The starting design is a 91-residue helical minibinder, modelled against a cysteine peptidase family C39 domain-containing protein from Rhizobium. The target sequence may represent just one domain of that protein.

Starting binder: SEEEKSLTPVEREDNRREVRDYRAFFQDLLRKSEEAGLPEEYIALIRQGLELMEDDDNYFAVEDFLEENFDELQEAIDLARERLERRRRAQ

Target: MRFTHIAQSSPTGCGAACLAMIASRTLDEAASALFGGAKPQDQRTQWSHMRRGLEKLGIECRGRPKRVSSWDSIEGVALVAVSRVGENWHWVLFDAFDGLIYDPMKRSPTLQKRSRRKLVSFLSLRIAR

A model of the two together, with the target as the first chain:
């Protein structure tokens, strides 16, 4: 597996968990990259926070976030926003090479073909096979 | 189902936890929606979700329900919040 799974430590911590998995960092380091050293209780994020955090952690992206409706149109490794009732959206890390979703709400990665989630948008990452 | 048969023990327990979390969320949502006086169609939809969530092993059916009814459920959440907040301000 390309990544070590990291579950979110709070209901709003999916963004930090995704960055921690992508960059092989702790949740605290990822949260620091997102929030400039502050440790807010509410860690909900938008694309602007995530892109800034990725840049601070040295992760190269492919272009800008794009809307998406199918997992099949995503190649390589991507940060993906999916639907979640009660939230605007939820962050997951997707590895199209292995067909695995690293969802911070879960303890381990899951097969993409089992996912029922509605996709919102994605950002491809420059991470090799 | 074939999908359920291929789950690891960890995946199965994570799925069961998600169902329990959604059930708790929907129980609270039902209470608030009834207090807020939401239209019957929202109340019925929330109760439909709770029925599916009675079985912790119903993960895929629960996920299908949530995705199929996402917009209507978000409307119910927003409307209940707005009406209850408006009542508190009027007091």
């Amino acid at each position: 597996m390309r990544f070590t799974h990291i579950a979110q430590s709070s209901p709003t911590g999916c963004g930090a968990a995704c960055l921690a998995m992508i960059a092989s960092r702790t949740l605290d380091e990822a949260a620091s990259a997102l929030f400039g050293g502050a440790k807010p209780q509410d860690q909900r994020t938008q694309w602007s926070h995530m892109r800034r955090g990725l840049e601070k952690l040295g992760i190269e992206c492919r272009g800008r976030p794009k809307r998406v409706s199918s997992w099949d149109s995503i190649e390589g490794v991507a940060l993906v926003a999916v639907s979640r009732v009660g939230e605007n959206w939820h962050w997951v890390l997707f590895d199209a090479f292995d067909g695995l979703i690293y969802d911070p709400m879960k303890r381990s990665p899951t097969l993409q073909k089992r996912s029922r989630r509605k996709l919102v948008s994605f950002l491809s990452l420059r991470i090799a096979r | 189902s074939e999908e359920e048969k291929s789950l690891t023990p960890v995946e199965r327990e994570d799925n069961r936890r998600e169902v329990r979390d959604y059930r708790a969320f929907f129980q609270d949502l039902l209470r608030k929606s009834e207090e807020a006086g939401l239209p019957e169609e929202y109340i019925a939809l929330i109760r439909q979700g709770l029925e599916l969530m009675e079985d912790d092993d119903n993960y895929f059916a629960v996920e299908d329900f949530l995705e199929e009814n996402f917009d209507e459920l978000q409307e119910a959440i927003d409307l209940a919040r707005e009406r209850l907040e408006r009542r508190r301000r009027a007091q």

Nothing here is measured experimentally; all structures and outcomes are computational predictions.

The binder sits mostly against target loops. Its first two helices and the start of helix 4 face a basic patch made of target K106, R107, R114, R116 and R117, largely through acidic side chains. Further along helix 4, binder L66, F70 and L73 gather around target V85, and binder Q74 hydrogen-bonds to the backbone of target G86. Each round makes one or more replacements in the current lead, which is initially this design.

Round 1 tests E3Q, which ranks lower than the starting design. In helix 1, E3 forms a salt bridge with target R116. Glutamine has nearly the same shape but no charge, and the variant has no reliable placement on the target. The charge pair probably helps hold this end of the binder.

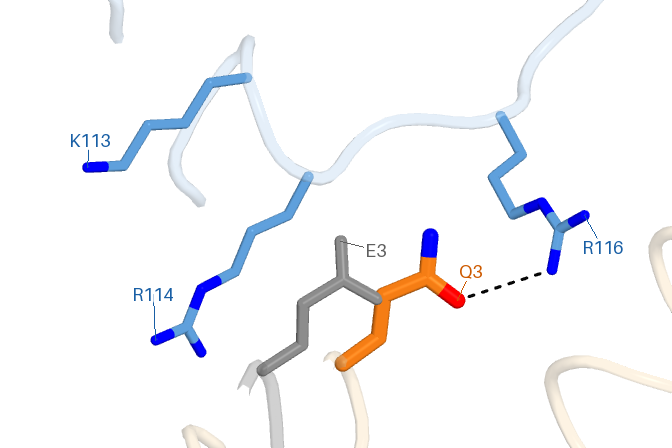
Binder E3Q near target K113, R114 and R116, with the old side chain in gray, the new one in orange and target residues in blue. Each close-up shows one of several predicted models, with close polar atoms joined by dashes; the text counts only contacts that most of the models share.

In round 2, D14N is predicted to weaken binding. D14, in helix 2, rests against target K106 and R107 and hydrogen-bonds to the R107 backbone. The bound arrangement becomes uncertain with asparagine. Since an amide can still form hydrogen bonds, the likely loss is the negative charge beside two basic residues.

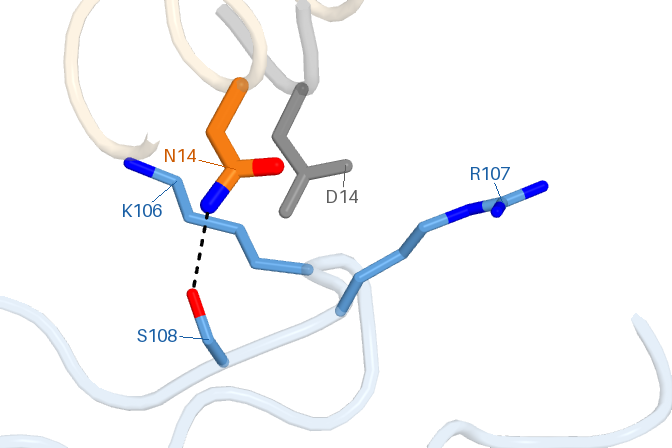
Binder D14N beside target K106, R107 and S108.

Round 3 makes the replacement Y22L, and the design ranks worse. The helix 2 tyrosine hydrogen-bonds to target R84. Leucine lacks both its hydroxyl and its reach, which may explain why no dependable complex emerges.

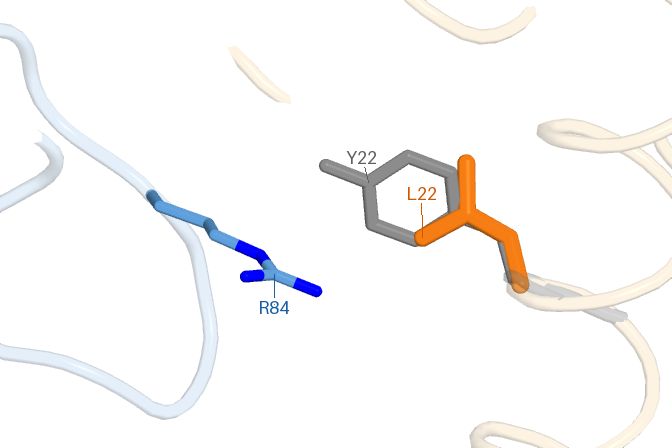
Binder Y22L with target R84.

D14G, in round 4, ranks below the current lead. Glycine removes the side chain that lies along target K106 and R107, and it may also loosen helix 2. The variant cannot be placed with confidence, and the two possible costs cannot be separated.

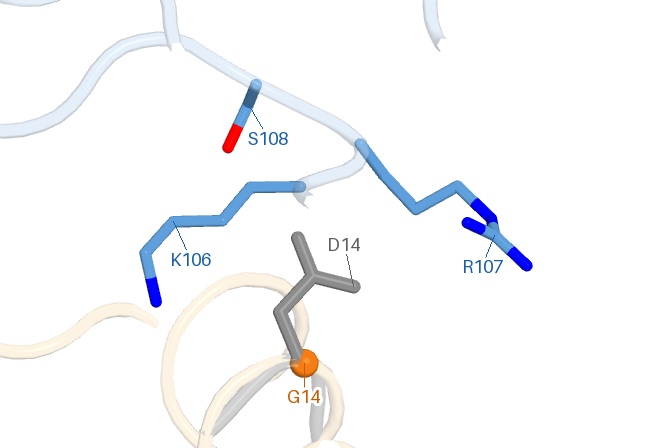
Binder D14G, superimposed on the earlier design's pose, with target K106, R107 and S108.

With E18D in round 5, the modelled interface deteriorates. E18, in helix 2, forms a salt bridge with target K106 while lying near the like-charged target D103. Aspartate keeps the charge but is one carbon shorter, and the binder's position is left unresolved. This suggests that the acid needs glutamate's length to meet its partner.

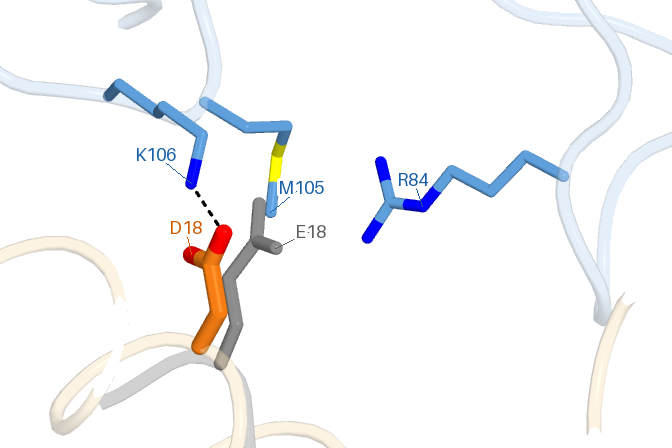
Binder E18D among target R84, M105 and K106.

Round 6 introduces E63M, which ranks far higher. In helix 4, E63 lies against target R116 and forms a salt bridge with target R117. Methionine gives up that bridge and packs against both arginines. Arginine has a hydrocarbon stem and a flat head, so a flexible nonpolar side chain may fit here without the cost of stripping water from a carboxylate. E63M is carried forward in the current lead.

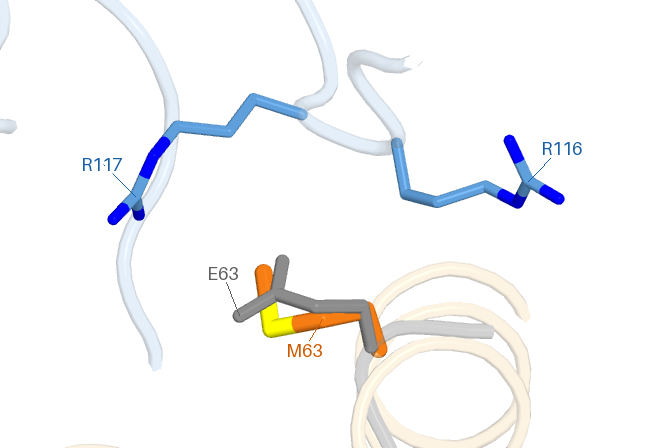
Binder E63M with target R116 and R117.

Round 7 combines E11Q/Y22H/L66F and ranks lower than the current lead. In helix 2, Q11 loses glutamate's salt bridge to target R114 and only brushes that residue and target S108 to T110. H22, like the tyrosine in this lead, makes marginal contact with target R84. In helix 4, F66 meets target V85 as leucine does. Elsewhere, binder F26 gains contact with target V85, while binder E67 loses its hydrogen bond to the target K118 backbone. The polar losses may outweigh the added packing, but no single replacement can be blamed.

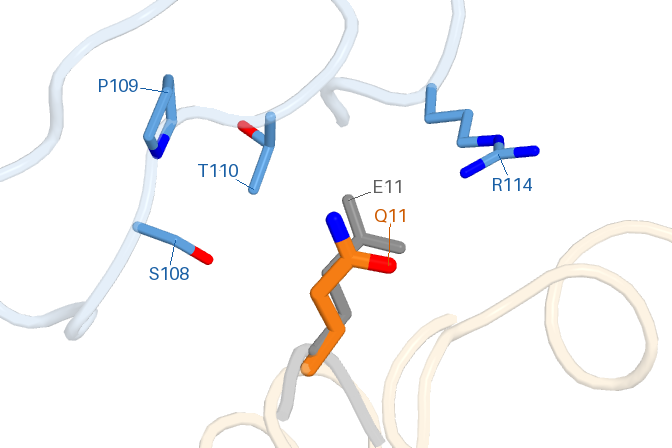
Binder E11Q near target S108, P109, T110 and R114.

In round 8, L7Q/D64K/Q74T is predicted to weaken binding greatly. In the current lead, loop residue L7 leans on target R114, while in helix 4 D64 pairs with target R116 and Q74 bonds to the target G86 backbone. The variant yields no trustworthy pose. A lysine facing R116 is a plausible source of repulsion, though lost nonpolar contact at position 7 and shorter reach at 74 could also contribute.

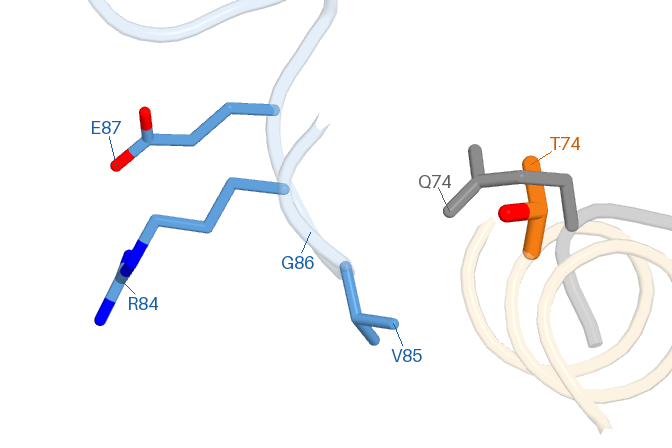
Binder Q74T beside target R84, V85, G86 and E87.

Round 9 tries D14K, which ranks far worse. In the current lead, D14 has a salt bridge to target R107 as well as its packing and backbone hydrogen bond. Lysine would bring positive charge up against target K106 and R107, and no convincing bound arrangement is found. Together with the asparagine and glycine results, this points to a need for negative charge at position 14.

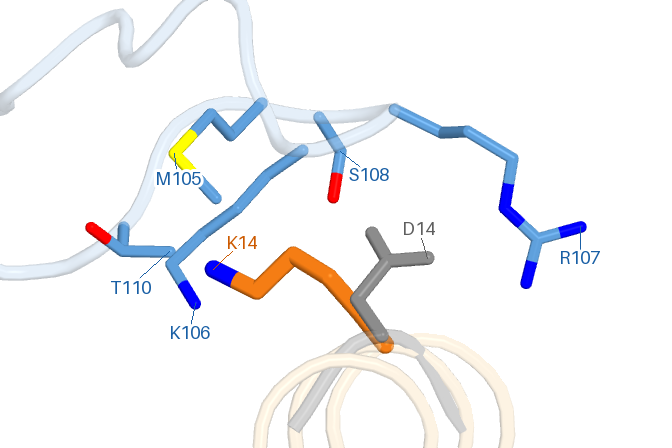
Binder D14K, overlaid on the earlier design's pose, with target M105, K106, R107, S108 and T110.

With S6G in round 10, the modelled interface improves. S6, at the end of helix 1, hydrogen-bonds to target R114, whereas glycine only grazes it. Nearby contacts shift: binder K5 gains a backbone hydrogen bond to R114, and binder E11 trades its salt bridge with R114 for packing against target T110. Glycine's flexibility may let the end of the helix settle more comfortably. The current lead now carries S6G/E63M.

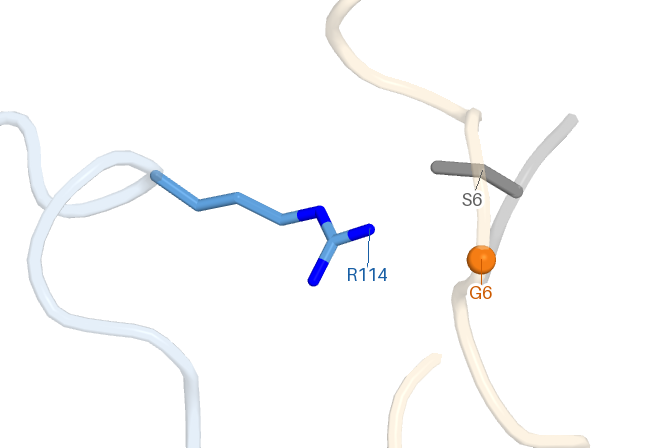
Binder S6G with target R114.

Round 11 tests L66T, and the ranking is essentially unchanged. The smaller, more polar threonine keeps little of leucine's contact with target V85. Meanwhile, binder E18 gains a salt bridge with target R84 and binder Y22 settles against the same arginine, but binder R17 comes close to the like-charged target R107. These gains and losses may cancel. The current lead stays as it is.

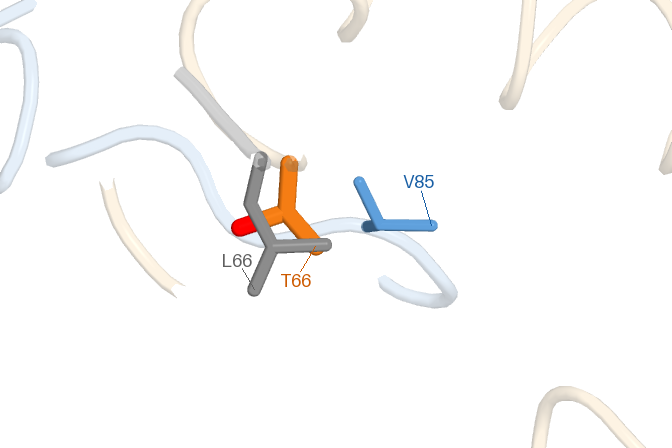
Binder L66T next to target V85.

E11L/L73M/Q74L, in round 12, ranks far lower. Before the replacements, binder E11 contacts target T110, binder L73 and Q74 both contact target V85, and Q74 bonds to the target G86 backbone. Afterwards, the complex is too uncertain to interpret. Leucine removes an acid near the basic patch at position 11 and a hydrogen-bonding side chain at 74. Either could matter, as could the altered shape at 73.

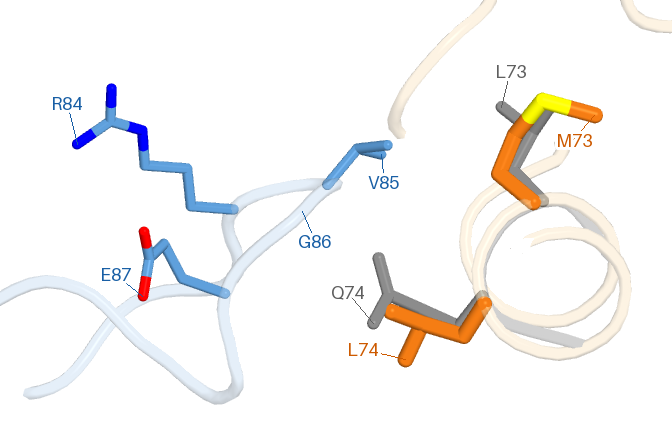
Binder Q74L and L73M, placed on the earlier design's pose, with target R84, V85, G86 and E87.

Round 13 applies L7Q/F70S/I77L, and the modelled interface deteriorates sharply. Q7 retains only a trace of leucine's contact with target R114. In helix 4, the F70 ring spans target S83, R84 and V85, whereas serine hydrogen-bonds to target K118 instead. Position 77 stays at the fringe, near target G86. New salt bridges join binder E11 to target R114 and binder D71 to target K118. However, binder K5 and E67 lose their hydrogen bonds to target R114 and S83, respectively, and binder L66 comes off target V85. Extra charge pairs apparently cannot cover these losses, although the effect of each replacement is unknown.

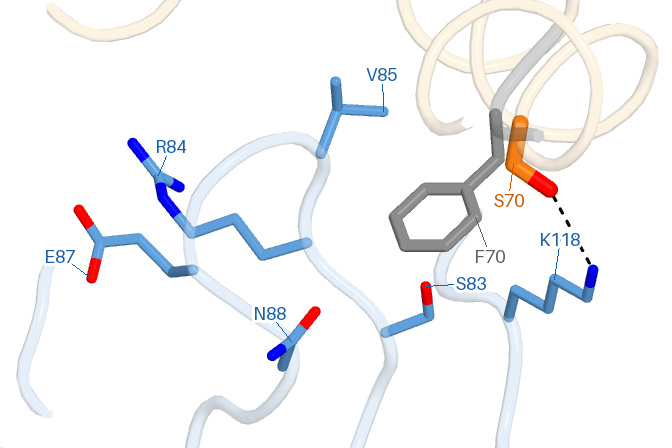
Binder F70S among target S83, R84, V85, E87, N88 and K118.

In round 14, K5R/E13M/I77L is predicted to weaken binding substantially. R5, in helix 1, has no lasting contact in place of the K5 backbone hydrogen bond to target R114. In helix 2, M13 only skims target R107, with which E13 forms a salt bridge. L77 remains peripheral, as isoleucine is. Binder L66 also loses its packing with target V85, and binder E67 its hydrogen bond to target S83 and packing with target R117. I77L and some of these losses are shared with round 13, which raises suspicion without isolating a cause.

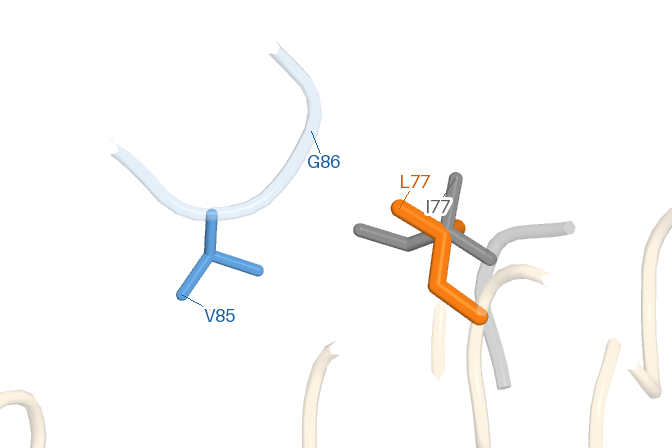
Binder I77L near target V85 and G86.

Round 15 makes the single replacement E11D, which ranks far worse. Glutamate lies against target T110, while the shorter aspartate hydrogen-bonds to target S108 instead. Charge is conserved, so reach or aspartate's poorer fit in a helix may be responsible. The contact change alone does not explain so large a drop.

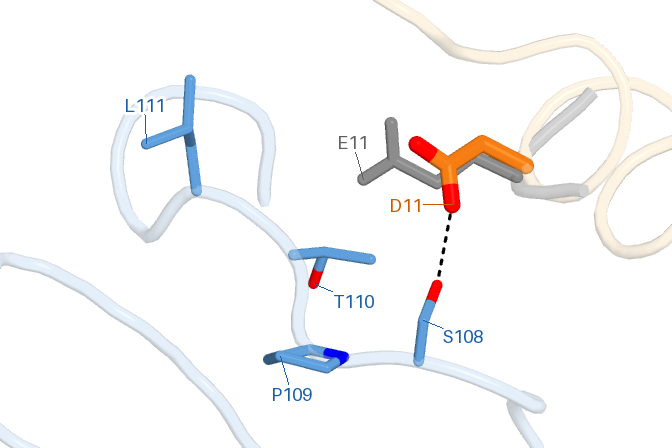
Binder E11D beside target S108, P109, T110 and L111.

Round 16 brings together Q27E/E54R/L66T and is predicted to strengthen binding. Positions 27, in helix 2, and 54, in helix 3, have no persistent target contact before or after. T66 largely withdraws from target V85. Binder E18 gains a salt bridge with target R84, and binder Y22 packs against R84 and hydrogen-bonds to the V85 backbone. L66T alone gives the same R84 contacts in round 11 without a better ranking, so one or both of the other replacements probably contribute indirectly, in a way the contacts do not reveal. All three are carried forward.

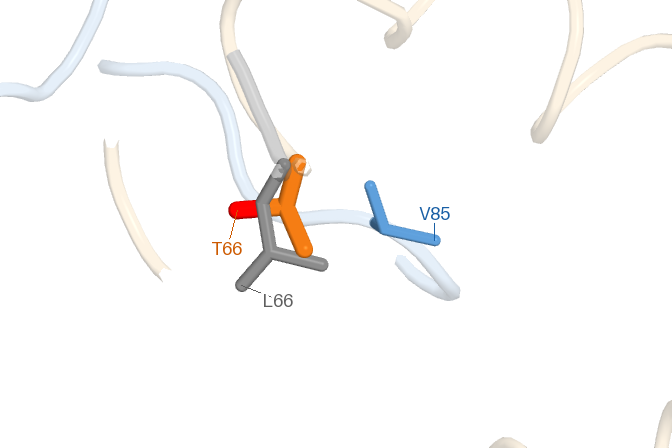
Binder L66T with target V85.

The best design overall carries S6G/Q27E/E54R/E63M/L66T. It ranks far higher than the start, and its interface is predicted with confidence.

Final binder: SEEEKGLTPVEREDNRREVRDYRAFFEDLLRKSEEAGLPEEYIALIRQGLELMRDDDNYFAVMDFTEENFDELQEAIDLARERLERRRRAQ

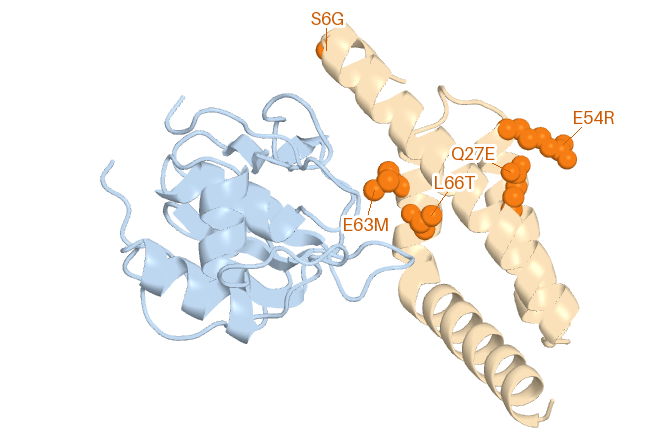
The whole final complex, with the target in pale blue, the binder in pale orange and side chains that differ from the start as orange spheres.

Against this target, the predictions favor acids of the right length facing the basic residues. Binder E3 and D64 pair with target R116, binder D14 with target R107, and binder E18 with target R84, K106 and R117. Binder position 11 does better as glutamate than as aspartate, resting against target T110. The arginines also offer packing surface: methionine at binder 63 is strongly preferred to glutamate beside target R116 and R117, and binder L7 and F60 lie against target R114. Next to that arginine, glycine is favored over serine at binder 6.

At the target loop from S83 to E87, the favored design uses aromatic or nonpolar side chains at binder Y22, F70 and L73, with hydrogen bonds from binder Y22, E67 and Q74. Position 66 tolerates threonine. Support for positions 7, 64, 70, 73 and 74 comes only from contacts and combined replacements, and for 60 and 67 from contacts alone. The predictions argue against neutralizing binder E3 or D14, putting a positive charge at 14 and possibly 64, shortening E11 or E18, and giving up the ring at Y22 and probably F70.